# Designing a minibinder against a bacterial universal stress protein

The surface this binder covers, on a bacterial universal stress protein, is the edge of a β-sheet together with the helices and loops on either side. The starting design, a 72-residue minibinder, lays its first strand along that edge and its second helix against a neighbouring target helix.

Target sequence: MGWKGYTDTRERIFGEVADQVIRHAPCDLLLLKIAEEKQFRRCLFPTAGGPHAQLAAEFLNVLGKAFEMEVTASYVVPPGASEDQRSEAERWIEKTLVHFDVTLPLETQLIEAESVAGGLALASRDCDLVVIGAAKEPLFRKMLLGEIPEKVARHSPASVLVVKRYEGTVKSLFKRLMG

Starting binder: MLIAEKEGNYVSFTVSSDGNEIAIVFNKGDAEKRKKHFELAMEMIEKSDLSEEVKRFLRVLAEQLEEQLEKQ

In silico complex, binder last:
């Protein structure tokens, strides 16, 4: 495993201010890392469903039209995935598609890869934007964005927009800060 | 004076690019503060060293965020 969170000795993804906001702010988050190539025409949208993906799709409905984006909703499956595994992945993509405006040009793709973050990073080489929701990482309490979004943001040559919906731990954090 | 606010009352909009970092926090529950925060965000975007294409992207994001917050 490469990254374990922002307290790791490794180089920061987003800088010191963003790190403090991610760790402590009681809010929805939009985190954008800008690549050197700054076009926004080909977007990879990996999806696993859930509230973060819904929020990301709401932004893509507007951004996609404003920039005339070609959006690819994707899901990573292992090499040699069974027909059942592929059908499940297609159902997850379909569940996410309901949040998109029907007028937005949108393609779907199953990505075959041994690692999710590696597969997404490789697929993003043909894109100039990745929009990804924060993942749930129950085993790594210091990872506020999740292992996959953090690895994609570090290794993708595209710009990366990470979207995180606030999940309601705010009161305990405020009490510690105030008390 | 410390004012306690409800959960999820703010939205953070943070951009990072090679030595540039812009962090904007919007107040979801107070329309007057939200309007002031939006005006500050647009000013920060325009004064930044970012390219015009990135500025346009950020303007669209900020406008969409403001619109979503009004619907709360």
């Amino acid at each position: 495993m490469g990254w374990k969170g922002y307290t790791d000795t490794r180089e920061r993804i987003f800088g010191e201010v963003a790190d403090q906001v991610i760790r402590h702010a009681p809010c929805d988050l939009l985190l954008l890392k800008i690549a050197e190539e700054k076009q926004f025409r080909r977007c990879l949208f990996p999806t696993a469903g859930g509230p973060h993906a819904q929020l990301a799709a709401e932004f893509l409905n507007v951004l996609g039209k404003a920039f005339e984006m070609e959006v690819t909703a994707s899901y990573v499956v292992p090499p040699g995935a069974s027909e059942d595994q592929r059908s499940e992945a297609e159902r997850w993509i379909e569940k996410t598609l309901v949040h998109f405006d029907v007028t937005l040009p949108l393609e779907t793709q199953l990505i075959e890869a041994e690692s999710v973050a590696g597969g997404l990073a490789l697929a993003s080489r043909d894109c100039d934007l990745v929009v990804i929701g924060a993942a749930k990482e129950p085993l790594f309490r210091k990872m506020l964005l999740g292992e996959i979004p953090e690895k994609v943001a570090r290794h993708s040559p595209a710009s990366v927009l990470v979207v995180k919906r606030y999940e309601g731990t705010v009161k305990s954090l405020f009490k510690r800060l105030m008390g | 004076m410390l004012i306690a606010e409800k959960e999820g009352n703010y939205v953070s909009f943070t951009v990072s690019s090679d030595g540039n970092e812009i962090a904007i926090v919007f107040n979801k529950g107070d329309a007057e503060k939200r309007k002031k925060h939006f005006e500050l965000a647009m000013e920060m975007i325009e004064k930044s060293d970012l390219s015009e294409e990135v500025k346009r992207f950020l303007r669209v994001l900020a406008e969409q965020l403001e619109e979503q917050l009004e619907k709360q």

The structures and binding effects described here may be plausible, but all are computed rather than measured. Each candidate is made by editing the running best and is then compared with it.

## 1. E21F and V54W

What happens when the binder takes on aromatic rings through E21F, in its second strand, and V54W, in its second helix?

Computed binding stays about level, so neither edit is kept. Binder E21 hydrogen-bonds to the backbone of target V17 and A18, whereas F21 cannot and lies against target K33 and A153 instead. Binder W54 keeps valine's contacts with target I34 and F40, leaves K38, and reaches L32, E37 and S159. The binder docks differently, apparently exchanging one set of contacts for another of similar worth.

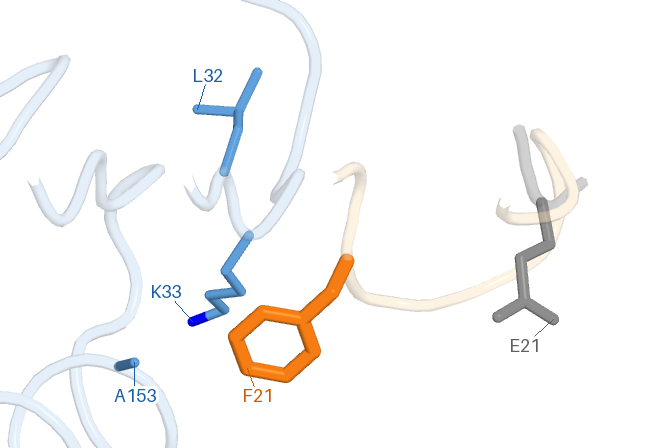
E21F near target L32, K33 and A153, with the old binder laid onto the new pose; in all close-ups the old side chain is gray, the new one orange and target residues blue. Only one of the repeated predictions is pictured each time, with dashes for its possible hydrogen bonds; some don't hold up in repeat predictions, and the text doesn't count them.

## 2. E7W and L58N

How does the design fare with E7W in an early loop and L58N in the second helix?

The pair is predicted to be harmful and is dropped. Binder E7 hydrogen-bonds to target Y166, but W7 finds no lasting partner. Position 58 only grazes target L32 with either side chain, so any cost of asparagine there might come from unsettling the binder's own helix. The binder also moves, and its T14 loses target L31. Neither edit can be blamed alone.

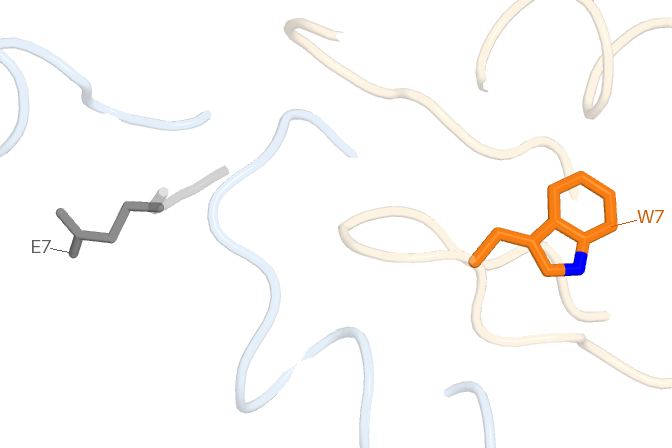
E7W, with the old binder laid onto the new pose and no target residue near enough to draw.

## 3. S16D and S17T

Does anything change when S16D and S17T alter the end of the binder's first strand?

The edits are predicted to be harmless but bring no gain, and the starting design remains the running best. Binder S16 forms backbone hydrogen bonds with target L32 and I34, and binder S17 rests against I34. Neither replacement holds a consistent contact, and binder E7 again loses its bond to target Y166. Binder E21 trades target V17 for F14, but the contacts do not explain why these losses cost so little.

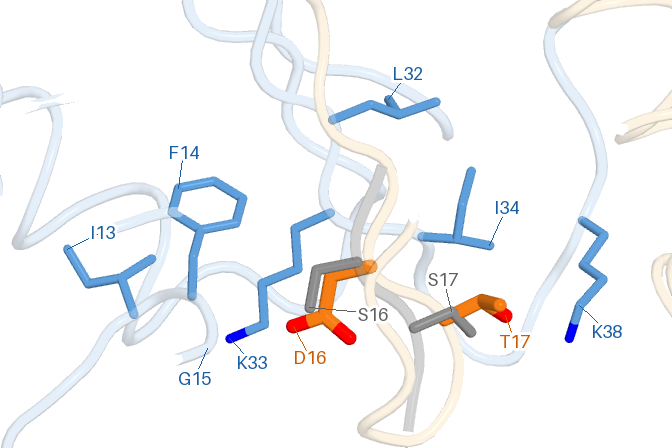
S16D and S17T among target residues including F14, L32, K33 and I34.

## 4. G8P and F13L

What follows from G8P in the early loop together with F13L in the first strand?

This candidate is predicted to stabilize the complex and becomes the running best. Binder G8 only brushes target P26 and Y166, while P8 sits against Y166, which binder E7 releases. Proline offers a nonpolar ring and may also stiffen the loop. Binder L13 meets target L30 just as phenylalanine does, and as the binder resettles, its L61 reaches target L161. Either edit could be responsible, but the E7 hydrogen bond looks dispensable.

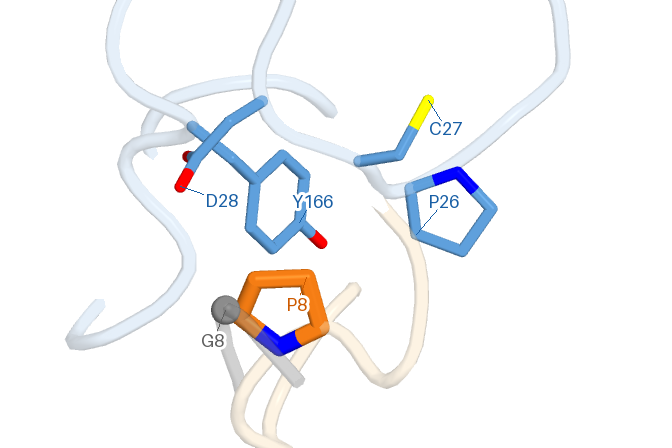
G8P beside target P26, C27, D28 and Y166.

## 5. Y10F and S16E

What is the effect of Y10F and S16E, at opposite ends of the first strand?

Computed binding goes up, and both edits are carried forward. Binder Y10 skims target P26, C27 and D28, whereas F10, lacking the hydroxyl, settles against C27. Binder E16 keeps the backbone bonds to target L32 and I34, though it loses serine's contact with target F14 here. The binder shifts, bringing its V60 to target F67 and breaking the hydrogen bond from its Q68 to target E58. A closer fit at C27 may help, but the edits are not tested separately.

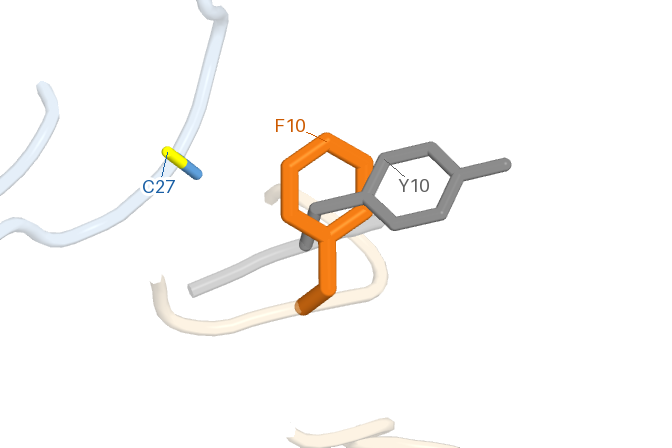
Y10F next to target C27.

## 6. T14I

In the middle of the first strand, what does T14I do by itself?

It is predicted to be helpful and joins the running best. Both threonine and isoleucine make backbone bonds with target L30 and L32 and touch target A18 and L31, but isoleucine also reaches target V21. It keeps the β-branching that suits a strand while replacing a hydroxyl with more hydrocarbon, which probably fits this nonpolar patch better. Farther away, binder I3 meets target F174 and binder Q68 regains target E58, while binder V60 and L65 lose target F67 and L30, respectively.

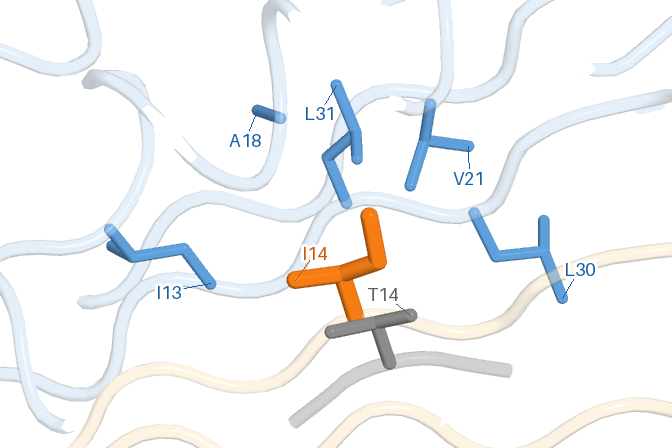
T14I among target I13, A18, V21, L30 and L31.

## 7. V11I and A23G

How does the complex respond to V11I in the first strand and A23G in the second?

Computed binding hardly moves, so the running best stands. Binder I11 lies against target D28 as valine does. Binder A23 has no regular partner, while G23 forms a backbone bond with target W3, and binder I14 and E16 also pick up contacts near the target's N-terminus. That end of the chain may be too mobile for such contacts to be worth much.

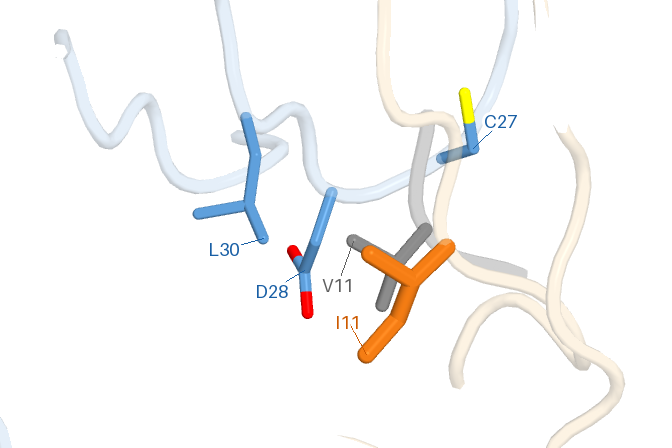
V11I near target C27, D28 and L30.

## 8. K6Y and S12V

What comes of combining K6Y in the early loop with S12V in the first strand?

Together they are predicted to stabilize the complex, giving a new running best. Binder K6 makes no persistent contact, but Y6 lays its ring against target V21 and A25. Binder V12 retains serine's backbone bonds to target D28 and L30 and adds a side-chain contact with target L29. Meanwhile binder I3 leaves target F174 for H24, and binder P8 leaves target Y166. Both edits cover nonpolar surface near the patch under binder I14, a likely source of the gain, although their shares are unknown.

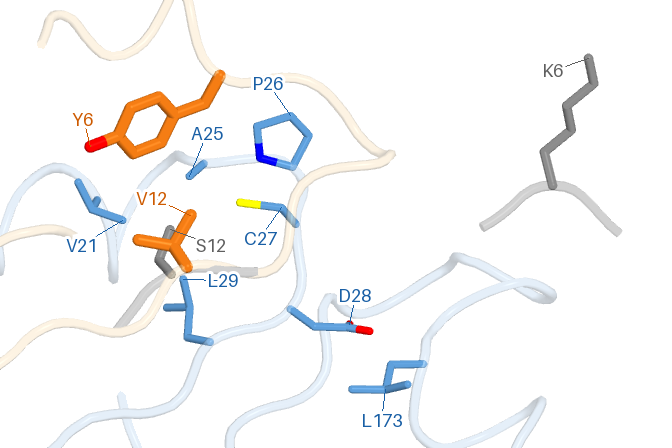
S12V and K6Y with target residues including V21, A25, D28 and L29.

## 9. F57L

What difference does the single edit F57L make in the second helix?

Computed binding goes down, and phenylalanine stays. Binder F57 occupies a hydrophobic pocket lined by target L32, F40, L63, F67 and L129. Leucine still touches most of this lining but no longer reaches L129. The binder moves, and new contacts from its V54 to target F40 and its L61 to target L63 do not compensate. The pocket seems to need the reach and broad face of the ring as well as its nonpolar character.

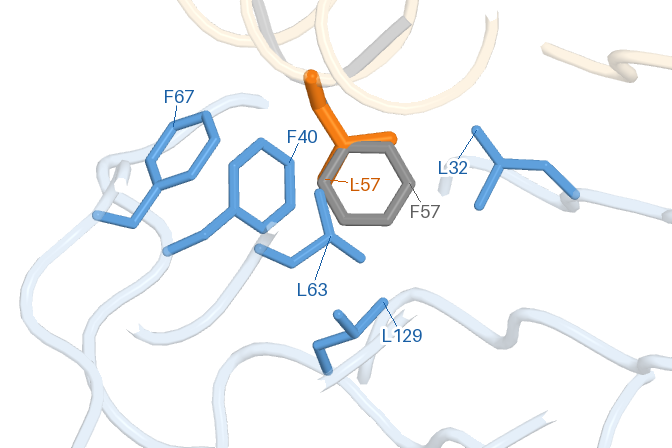
F57L amid target L32, F40, L63, F67 and L129, with the old binder laid onto the new pose.

## 10. V15T and F57N

Where do V15T in the first strand and F57N in the second helix leave the design?

They are predicted to destabilize the complex greatly and are discarded. Binder N57 keeps only target F67 from the pocket and hydrogen-bonds to the backbone of target K38. Binder T15 gives up valine's side-chain contact with target L32, instead touching target F14 and making backbone bonds to L32 and I34. The binder slides, and the salt bridge from its D18 to target K38 breaks. Given the F57L result, vacating the pocket probably accounts for much of the loss, though V15T may contribute.

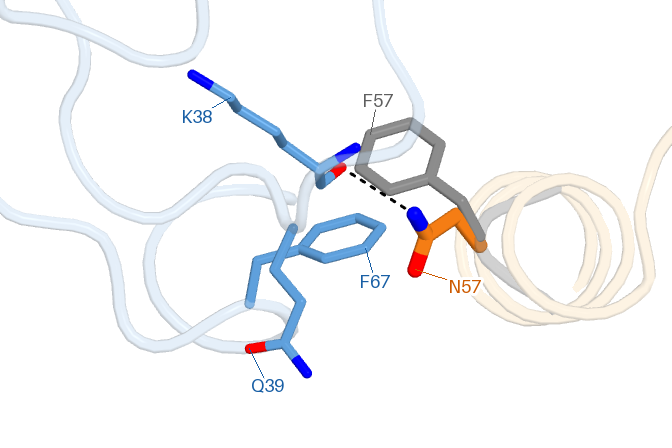
F57N near target K38, Q39 and F67, with the old binder laid onto the new pose.

## 11. V11E and V15I

What if both valines of the original first strand change, through V11E and V15I?

Computed binding falls steeply, so both valines are retained. Binder V11 rests against target D28, and E11 puts a negative charge beside that aspartate. The salt bridge from the binder's K28 to target D28 also disappears. Binder I15, though larger than valine, makes only glancing contact with target L32 and I34 as the binder repositions. Charge repulsion is a plausible cause, since the uncharged V11I is tolerated in candidate 7, but a poor fit at position 15 cannot be excluded.

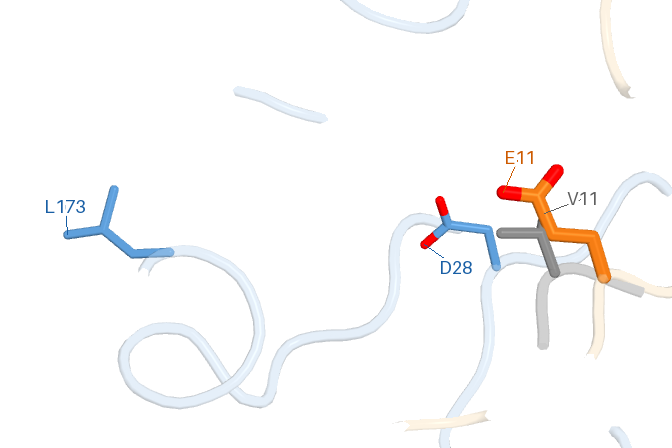
V11E with target D28 and L173.

## 12. I3M and R56T

How do I3M near the binder's N-terminus and R56T in its second helix play out?

The predicted effect is roughly neutral, and the edits are not adopted. Binder I3 touches target V21 and H24, while M3 holds on to neither. Binder T56 stays against target F67 but lacks arginine's hydrogen bond to the backbone of target A66. After a shift, binder F10 makes a backbone bond with target D28, and binder V12 takes over its contact with target C27. Either the lost contacts matter little or the new ones offset them.

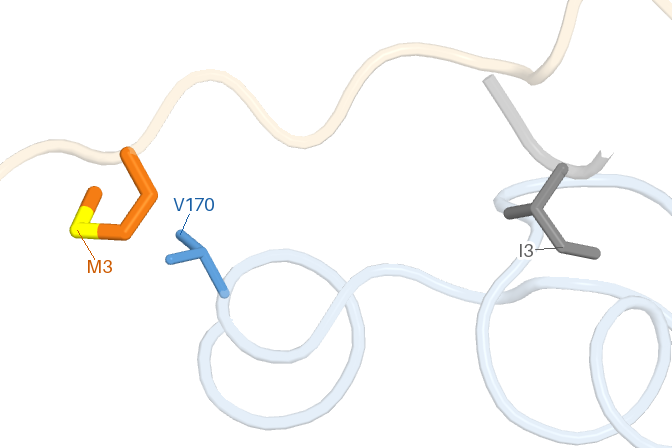
I3M near target V170, with the old binder laid onto the new pose.

## 13. P8T and Q68M

What results from P8T in the early loop and Q68M near the end of the second helix?

This pair is predicted to be harmless, yet offers no advantage and is left out. Binder T8 keeps proline's contact with target P26 and adds C27 and Y166. Binder M68 remains on target F59 and touches E58 without glutamine's hydrogen bond. The binder adjusts, and its I3 loses target H24. These peripheral positions appear to accept different chemistries, although opposing effects could be cancelling.

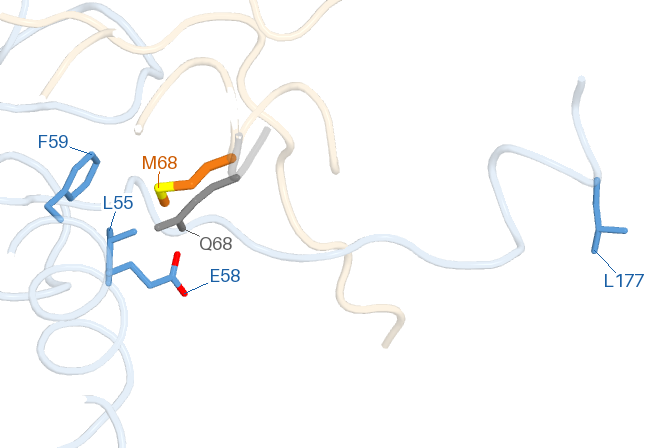
Q68M beside target L55, E58, F59 and L177.

## 14. F10H

Does F10H, at the start of the first strand, alter the prediction?

Computed binding is essentially unchanged, so the running best keeps F10. Histidine lies against target C27 just as phenylalanine does, and elsewhere binder E21 regains target V17. The site apparently accepts a more polar ring, which suggests that shape matters more here than hydrophobicity.

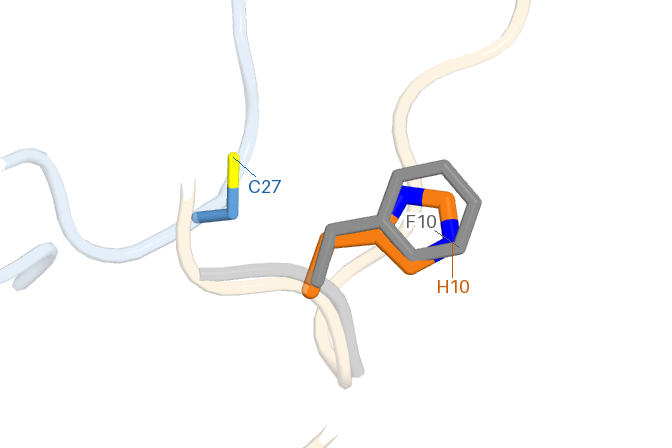
F10H next to target C27.

## 15. E7L and L61R

What is the outcome of E7L in the early loop combined with L61R in the second helix?

The combination is predicted to be very harmful and is set aside. Binder L7 rests on target P26, which glutamate only brushes. Binder L61 lies against target F59, but R61 makes no stable contact. The binder is displaced, with its V60 losing target V62 and its Q64 losing target F59. A long, charged side chain on this nonpolar face probably loosens the helix, though E7L is not tested alone.

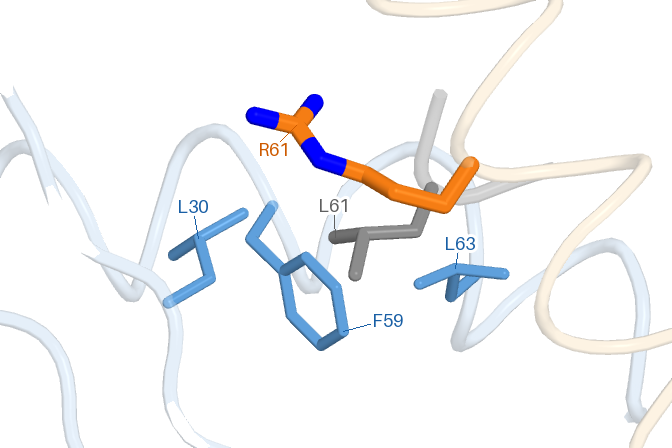
L61R near target L30, F59 and L63.

## The overall best

Candidate 8 is the overall best, carrying K6Y, G8P, Y10F, S12V, F13L, T14I and S16E. Its computed binding is far better than that of the starting design, and its interface is modelled with confidence.

Final binder: MLIAEYEPNFVVLIVESDGNEIAIVFNKGDAEKRKKHFELAMEMIEKSDLSEEVKRFLRVLAEQLEEQLEKQ

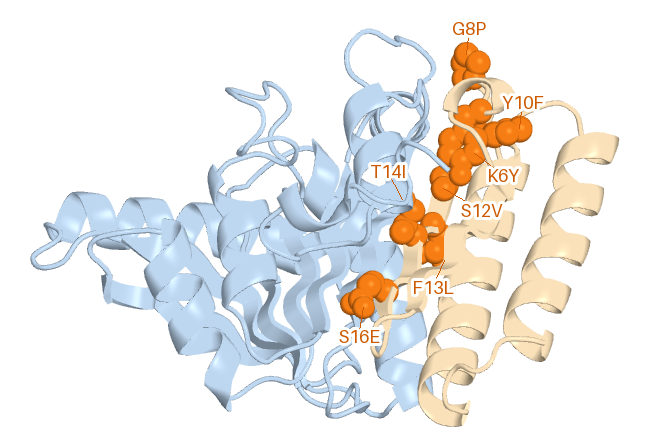
The whole final complex, with the target pale blue, the binder pale orange and the side chains that differ from the start as orange spheres.

## What this target wants from a binder

The predictions favor a strand that pairs with the target's sheet edge, through backbone bonds from binder positions 12, 14 and 16 to target D28, L30, L32 and I34. They also favor covering the adjoining nonpolar patch of target A18, V21, A25, L29 and L31. Isoleucine at binder position 14 has the clearest support, while Y6 and V12 are supported as a pair. Binder L13 and V15 cover target L30 and L32, and either phenylalanine or histidine serves at position 10.

On the binder's helix, the predictions favor phenylalanine at 57, filling the pocket as far as target L129, and leucine at 61 against target F59. Binder positions 3, 8, 56 and 68 appear more forgiving.

The clearest thing to avoid is a smaller side chain at binder position 57. The predictions also caution against an acid at 11 beside target D28, arginine at 61, and replacing V15, although each of those warnings rests on paired edits.